The target is dihydroneopterin aldolase from Thermoprotei.

Target sequence: MTDRAAKYFTTKATERDRAVFEAGLALGMVVHQFTGIPLRSNEDAEMLERLIERSILSQPYRTRAKVAIKRRFDHKPEDPYDYSTLKTSDLDVLVEVRYGRFVVRARLRRVEELDFNLAYIEDIEEV

Starting minibinder: GRYKVWVLRLDDYGSDRREADVPEEVAASAEALKAYFAPEAPDAELLEETETGSYLFESDEGTLYLFTVRRR

Structure prediction before any mutation:
């Protein structure tokens, strides 16, 4: 894979740094692009999970995506005009990025003890 | 009847999100929604449809279109 953007990065940035950076960008873009989408049923949630996964994987260096929407609907709304929207707190997103010899696994999820939607590095592996 | 459609268009460069009011004939089918909201992508394929009226399409170029239909 030819990386035409490599010349714009400082020579101090390692392949490991780049993999981490790209993983962080992936998580940030999910929040930016998808929060606010109407969500009315479990079937809608499942479709959105697949949509978000496809969107993540369409970009370079992103080798795995797993998206879970942590919102459950007991049944379709009685009022078809009543709906909710996807919120960051509903998301549990895992992304793996490979750049050079490094694989980074990053995750975005609600961390209840922090009362915060946390994006963080779960693991870095050299392969 | 009157319908409101929430529209997401997503490609490699970003997203576009909007709502529009449409007549029944536009909301009547996945194909009618595509023709109205994605005329640039007549070849887009329907990937998924939900019971609550969400429709997901993908064009040959990989552009994703999500339409969520509700009755006003």

Every structure and binding outcome here is a computed prediction, and nothing has been measured.

What happens if we swap binder arginine 70 to leucine, where the arginine rests against target Tyr83?

Prediction: The candidate ranks higher and becomes the current lead. Leu70 keeps that contact and also meets target Arg40, while the binder's tail reaches target Pro80 and Tyr81. Removing a positive charge near Arg40 may let this end settle closer.

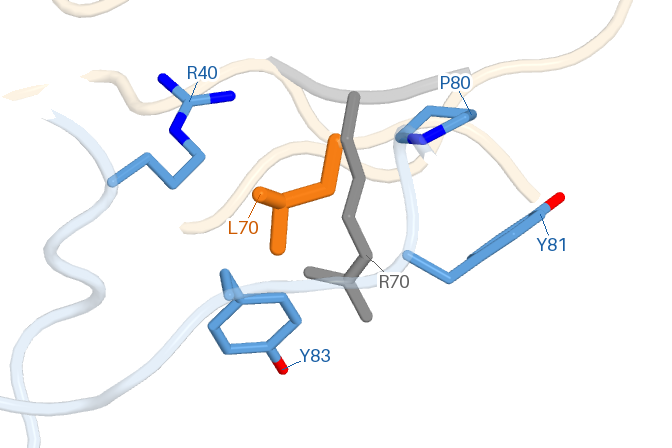
Arginine 70 to leucine, with the old side chain gray, the new one orange, and target Arg40, Pro80, Tyr81 and Tyr83 blue. Throughout, dashed lines are the polar contacts of just the one model drawn; the text counts only contacts that most of the models share.

How about valine 69 to tyrosine plus arginine 72 to tyrosine? The old residues make backbone hydrogen bonds to target Arg40 and Tyr81, respectively.

Prediction: The modelled interaction gets weaker. Tyr72 still touches target Tyr81, but both backbone bonds disappear, suggesting that one or both rings displace the chain.

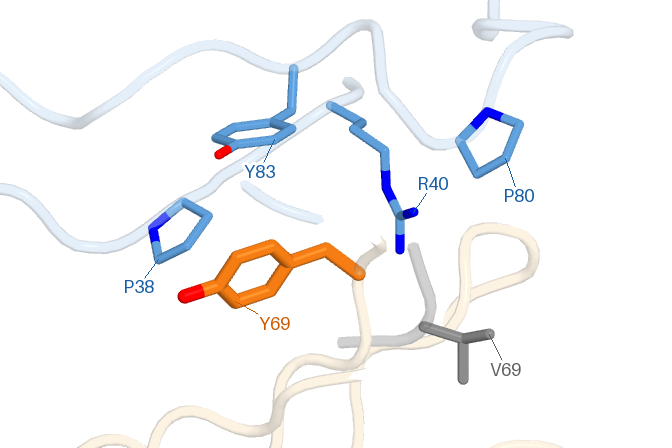
Valine 69 to tyrosine, near target Pro38, Arg40 and Pro80.

What comes of tryptophan 6 to phenylalanine with leucine 70 to valine? Trp6, on the first strand, covers target Ile37 and Pro38, while Leu70 meets target Arg40 and Tyr83.

Prediction: The pair is predicted to be neutral and is not kept. Both smaller residues touch target Tyr83, but Phe6 loses target Ile37 and Val70 loses target Arg40. The remaining nonpolar contact may suffice.

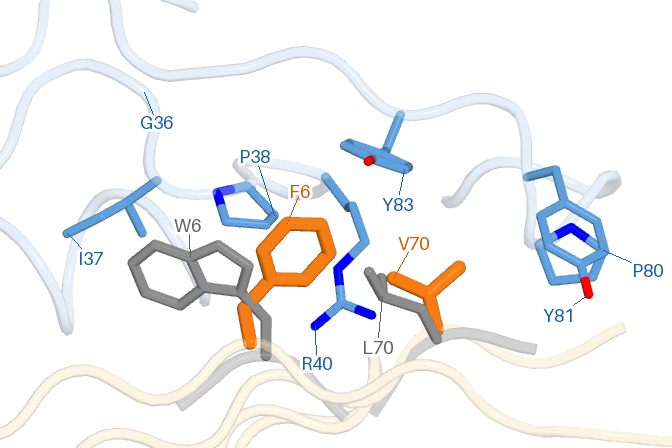
Leucine 70 to valine and tryptophan 6 to phenylalanine, with target Ile37, Pro38, Arg40 and Tyr83.

Binder Leu8 lies against target Phe34 and Ile37. What does leucine 8 to phenylalanine do?

Prediction: The ranking hardly moves, so the current lead stays. The ring adds target Gln33 and Leu51 to its neighbours, while binder Glu48 loses packing against target Arg50, perhaps offsetting the gain.

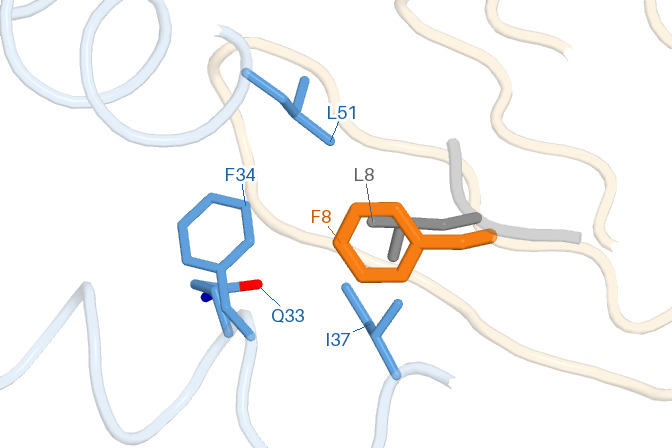
Leucine 8 to phenylalanine, among target Gln33, Phe34, Ile37 and Leu51.

What if we combine leucine 10 to tyrosine with leucine 64 to phenylalanine? Both leucines touch target Leu51, with Leu10 also meeting target Phe34 and Leu64 target Arg54.

Prediction: This is predicted to impair binding. Tyr10 hydrogen-bonds to the backbone of target Ser55 and Phe64 keeps its partners, but binder positions 10 and 66 lose target Leu51. The new bond may not repay the lost hydrophobic packing.

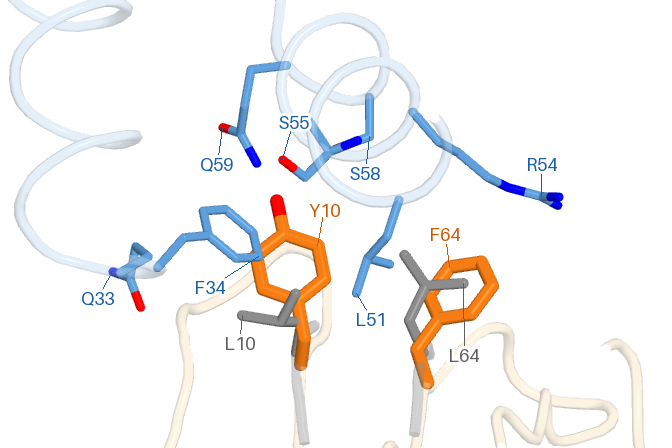
Leucine 10 to tyrosine and leucine 64 to phenylalanine, beside target Phe34, Leu51, Arg54 and Ser55.

How does tryptophan 6 to phenylalanine fare alongside leucine 64 to tyrosine? Trp6 contacts target Ile37 and Pro38, and Leu64 contacts target Leu51 and Arg54.

Prediction: The pair is predicted to boost binding, and both swaps carry forward. Each ring retains those partners, and binder Arg71 gains a hydrogen bond to target Tyr81, though binder Glu58 loses its salt bridge to target Arg54. Tyrosine plausibly suits this partly greasy, partly charged helix surface, but neither swap is tested alone.

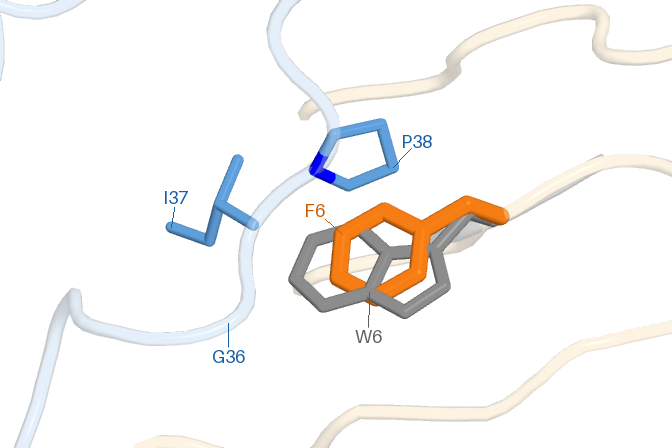
Tryptophan 6 to phenylalanine, next to target Gly36, Ile37 and Pro38.

What about glutamate 61 to alanine with threonine 68 to valine? Glu61 sits in a loop without a lasting target partner, and Thr68 only grazes target Pro38 and Arg40.

Prediction: The modelled interaction gets stronger, making this the current lead. Val68 settles against target Pro38, and binder Thr52 and Ser54 gain hydrogen bonds to target Arg40. Trading a hydroxyl for a methyl probably suits the proline ring, although Ala61, still without a partner, could contribute indirectly.

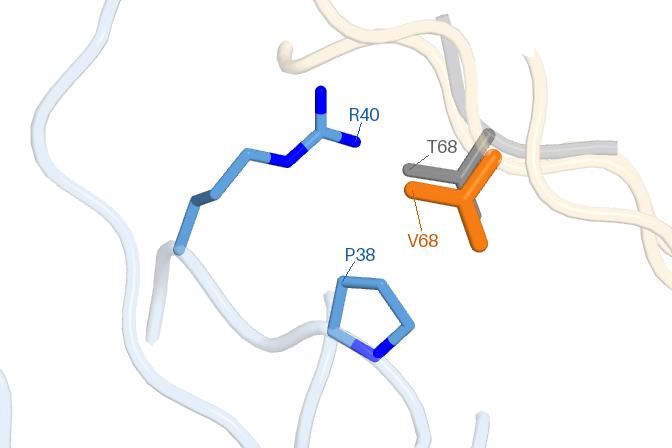
Threonine 68 to valine, with target Pro38 and Arg40.

What follows from leucine 8 to proline and glutamate 51 to aspartate? Leu8 now just brushes target Gln33 and Ile37, while Glu51 bonds through its backbone to the similarly charged target Glu43.

Prediction: The candidate ranks far lower. Asp51 gains a salt bridge to target Lys76 but remains near Glu43, and binder Thr52 loses a hydrogen bond to target Arg40. Proline lacks the backbone hydrogen used in strand pairing, so a disturbed sheet is a plausible cause.

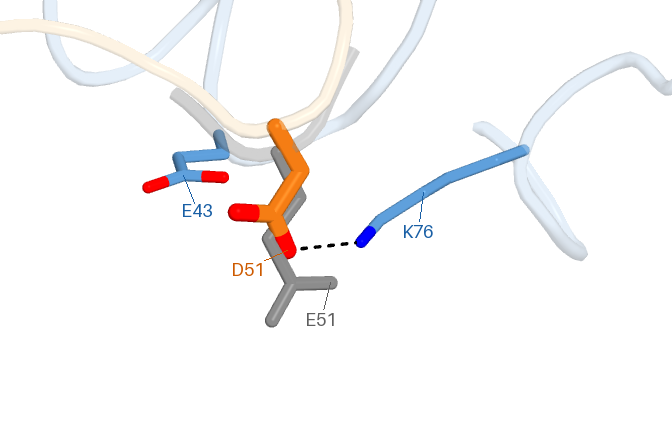
Glutamate 51 to aspartate, with target Glu43 and Lys76.

And arginine 17 to tyrosine with valine 69 to glutamate? Arg17, on the second strand, hydrogen-bonds to the backbone of target Gln33 and Thr35, while Val69's backbone holds target Arg40.

Prediction: The swaps are predicted to be deleterious. Glu69 preserves the backbone bond, but Tyr17 finds no stable partner, and binder Thr52 and Ser54 each lose a bond to target Arg40. Tyrosine probably cannot replace arginine's several hydrogen-bond donors.

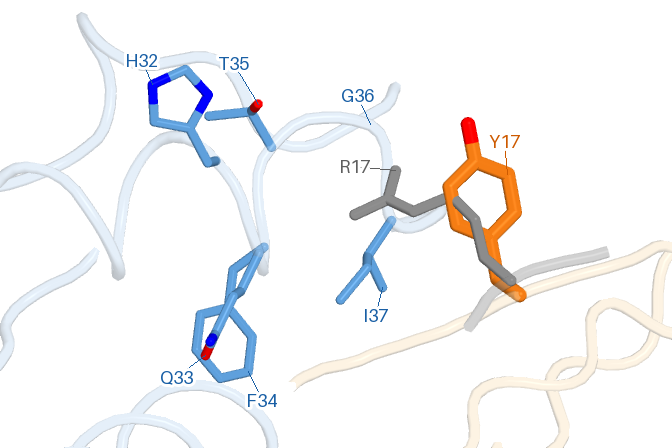
Arginine 17 to tyrosine, near target Gln33, Phe34 and Thr35.

What do phenylalanine 6 to methionine and valine 68 to aspartate bring? Both old residues lean on target Pro38, and Phe6 also covers target Ile37.

Prediction: They are predicted to diminish binding. Asp68 forms a salt bridge with target Arg40, but Met6 only skims Pro38. Thinner packing, or a charge against the proline, may outweigh the bridge.

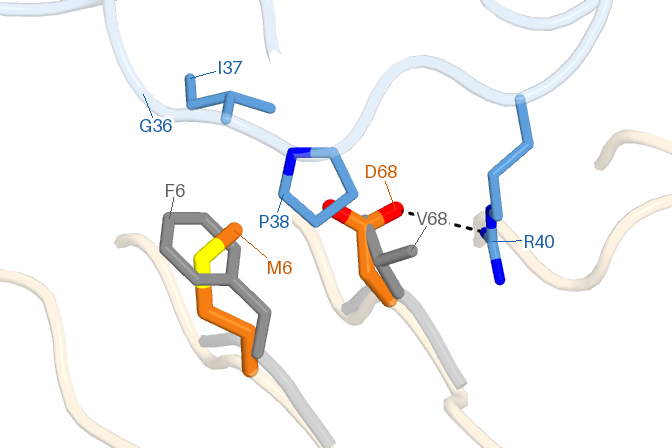
Valine 68 to aspartate and phenylalanine 6 to methionine, with target Ile37, Pro38 and Arg40.

What happens with arginine 17 to valine and threonine 50 to asparagine? Arg17 holds the target backbone, while Thr50 touches target Glu43 and Met47 and hydrogen-bonds to target Asp44.

Prediction: The modelled interaction gets much weaker. Asn50 keeps those partners, but Val17 has none, and binder Glu51 and Thr52 lose bonds to target Glu43, Arg40 and Asp44. Loosening two polar anchors at once may explain the large drop.

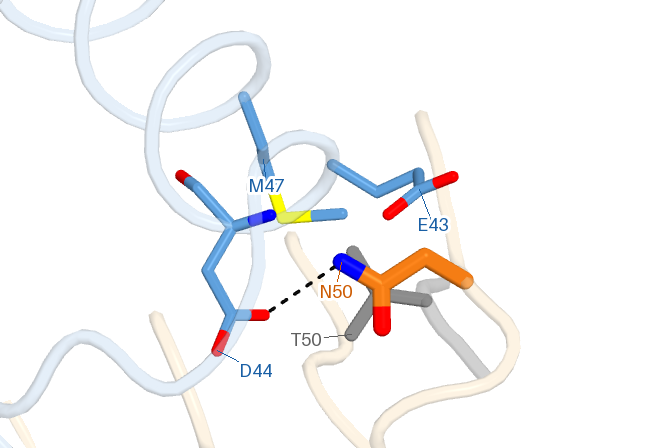
Threonine 50 to asparagine, beside target Glu43, Asp44 and Met47.

How about arginine 17 to leucine with valine 68 to alanine? Arg17 bonds to target Gln33 and Thr35, and Val68 rests on target Pro38.

Prediction: This candidate ranks lower. Leu17 meets target Gly36 and Ile37, and Ala68 retains Pro38. Greasy contact may not replace arginine's hydrogen bonds, and alanine offers less surface.

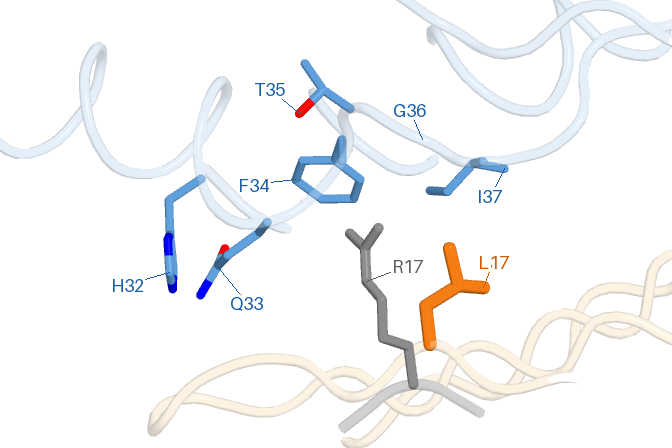
Arginine 17 to leucine, near target Gln33, Thr35, Gly36 and Ile37.

What if phenylalanine 6 to glycine accompanies leucine 8 to isoleucine? Phe6 covers target Ile37 and Pro38, while Leu8 grazes target Gln33 and Ile37.

Prediction: The combination is predicted to impair binding. Ile8 sits against target Ile37, but Gly6 has no lasting contact. Glycine probably leaves a gap and may loosen the strand.

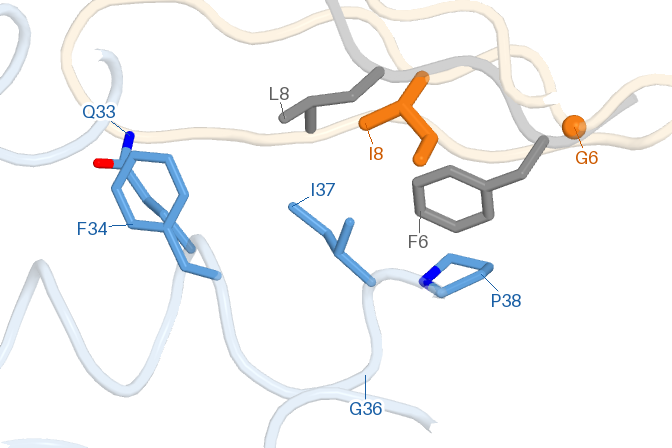
Leucine 8 to isoleucine and phenylalanine 6 to glycine, with target Gln33, Ile37 and Pro38.

And phenylalanine 6 to isoleucine with valine 69 to leucine? Phe6 spans target Ile37 and Pro38, and Val69's backbone bonds to target Arg40.

Prediction: The modelled interaction weakens. Leu69 keeps the bond, but Ile6 reaches only target Pro38, which binder Leu70 loses. An aromatic ring may cover this patch better.

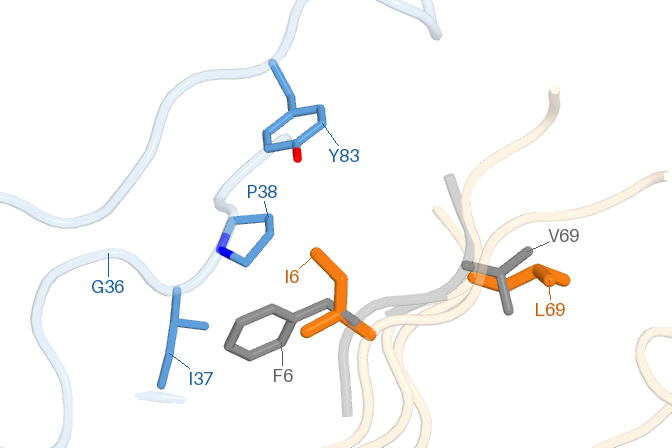
Phenylalanine 6 to isoleucine and valine 69 to leucine, with target Ile37, Pro38 and Tyr83.

Binder loop residue Asp12 lightly touches target Ser58 and Gln59. What does aspartate 12 to histidine change?

Prediction: The swap is predicted to be neutral and is not kept. His12 nestles against Ser58 and hydrogen-bonds to both residues, but these bonds may merely replace ones to water.

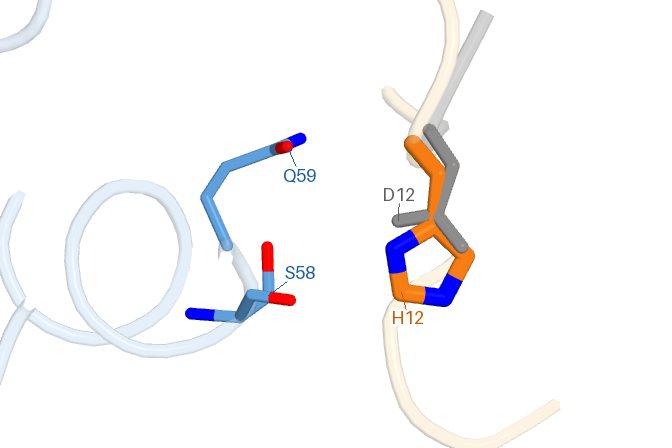
Aspartate 12 to histidine, with target Ser58 and Gln59.

What about threonine 52 to tyrosine? This loop threonine hydrogen-bonds to target Arg40 and Asp44.

Prediction: The swap is predicted to be deleterious. Tyr52 keeps the backbone bond to Arg40 and reaches target Ser41, Lys76 and Pro77, but both side-chain bonds vanish. Its hydroxyl probably sits too far out.

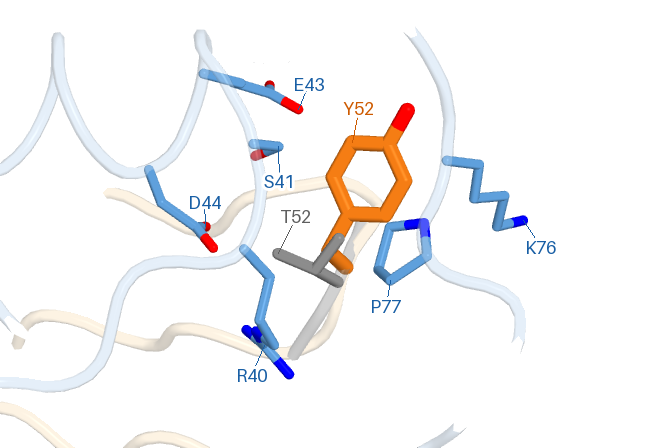
Threonine 52 to tyrosine, among target Arg40, Ser41, Asp44, Lys76 and Pro77.

The best design overall carries Phe6, Ala61, Tyr64, Val68 and Leu70, and ranks far higher than the start.

Final minibinder: GRYKVFVLRLDDYGSDRREADVPEEVAASAEALKAYFAPEAPDAELLEETETGSYLFESDAGTYYLFVVLRR

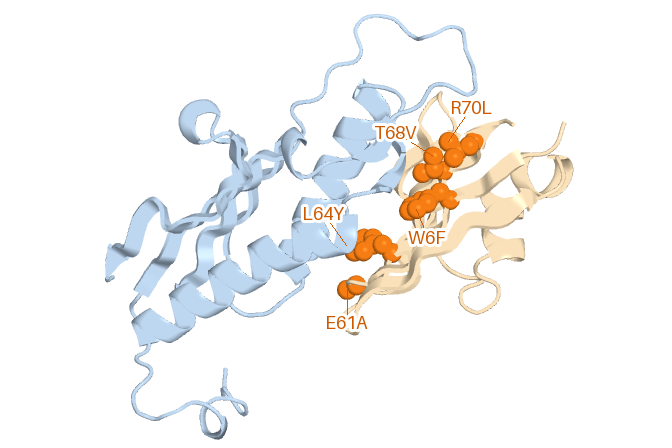
The final complex, with the target pale blue, the binder pale orange and the changed side chains as orange spheres.

For this target, the predictions favor nonpolar strands flanked by polar anchors. Around target Ile37, Pro38 and Tyr83, that means an aromatic ring at binder position 6, valine at 68 and an aliphatic residue at 70. Binder Leu10, Leu56, Tyr64 and Leu66 cover target Phe34, Met47 and Leu51. The favored anchors are binder Arg17, bonding to the target backbone, and small hydroxyl side chains at 50, 52 and 54, facing target Arg40 and Asp44.

The predictions argue against a bulky ring at binder position 52. Less certainly, since these swaps come in pairs, they also disfavor replacing Arg17 or Val69, removing the ring at 6, and placing proline at 8 or aspartate at 68.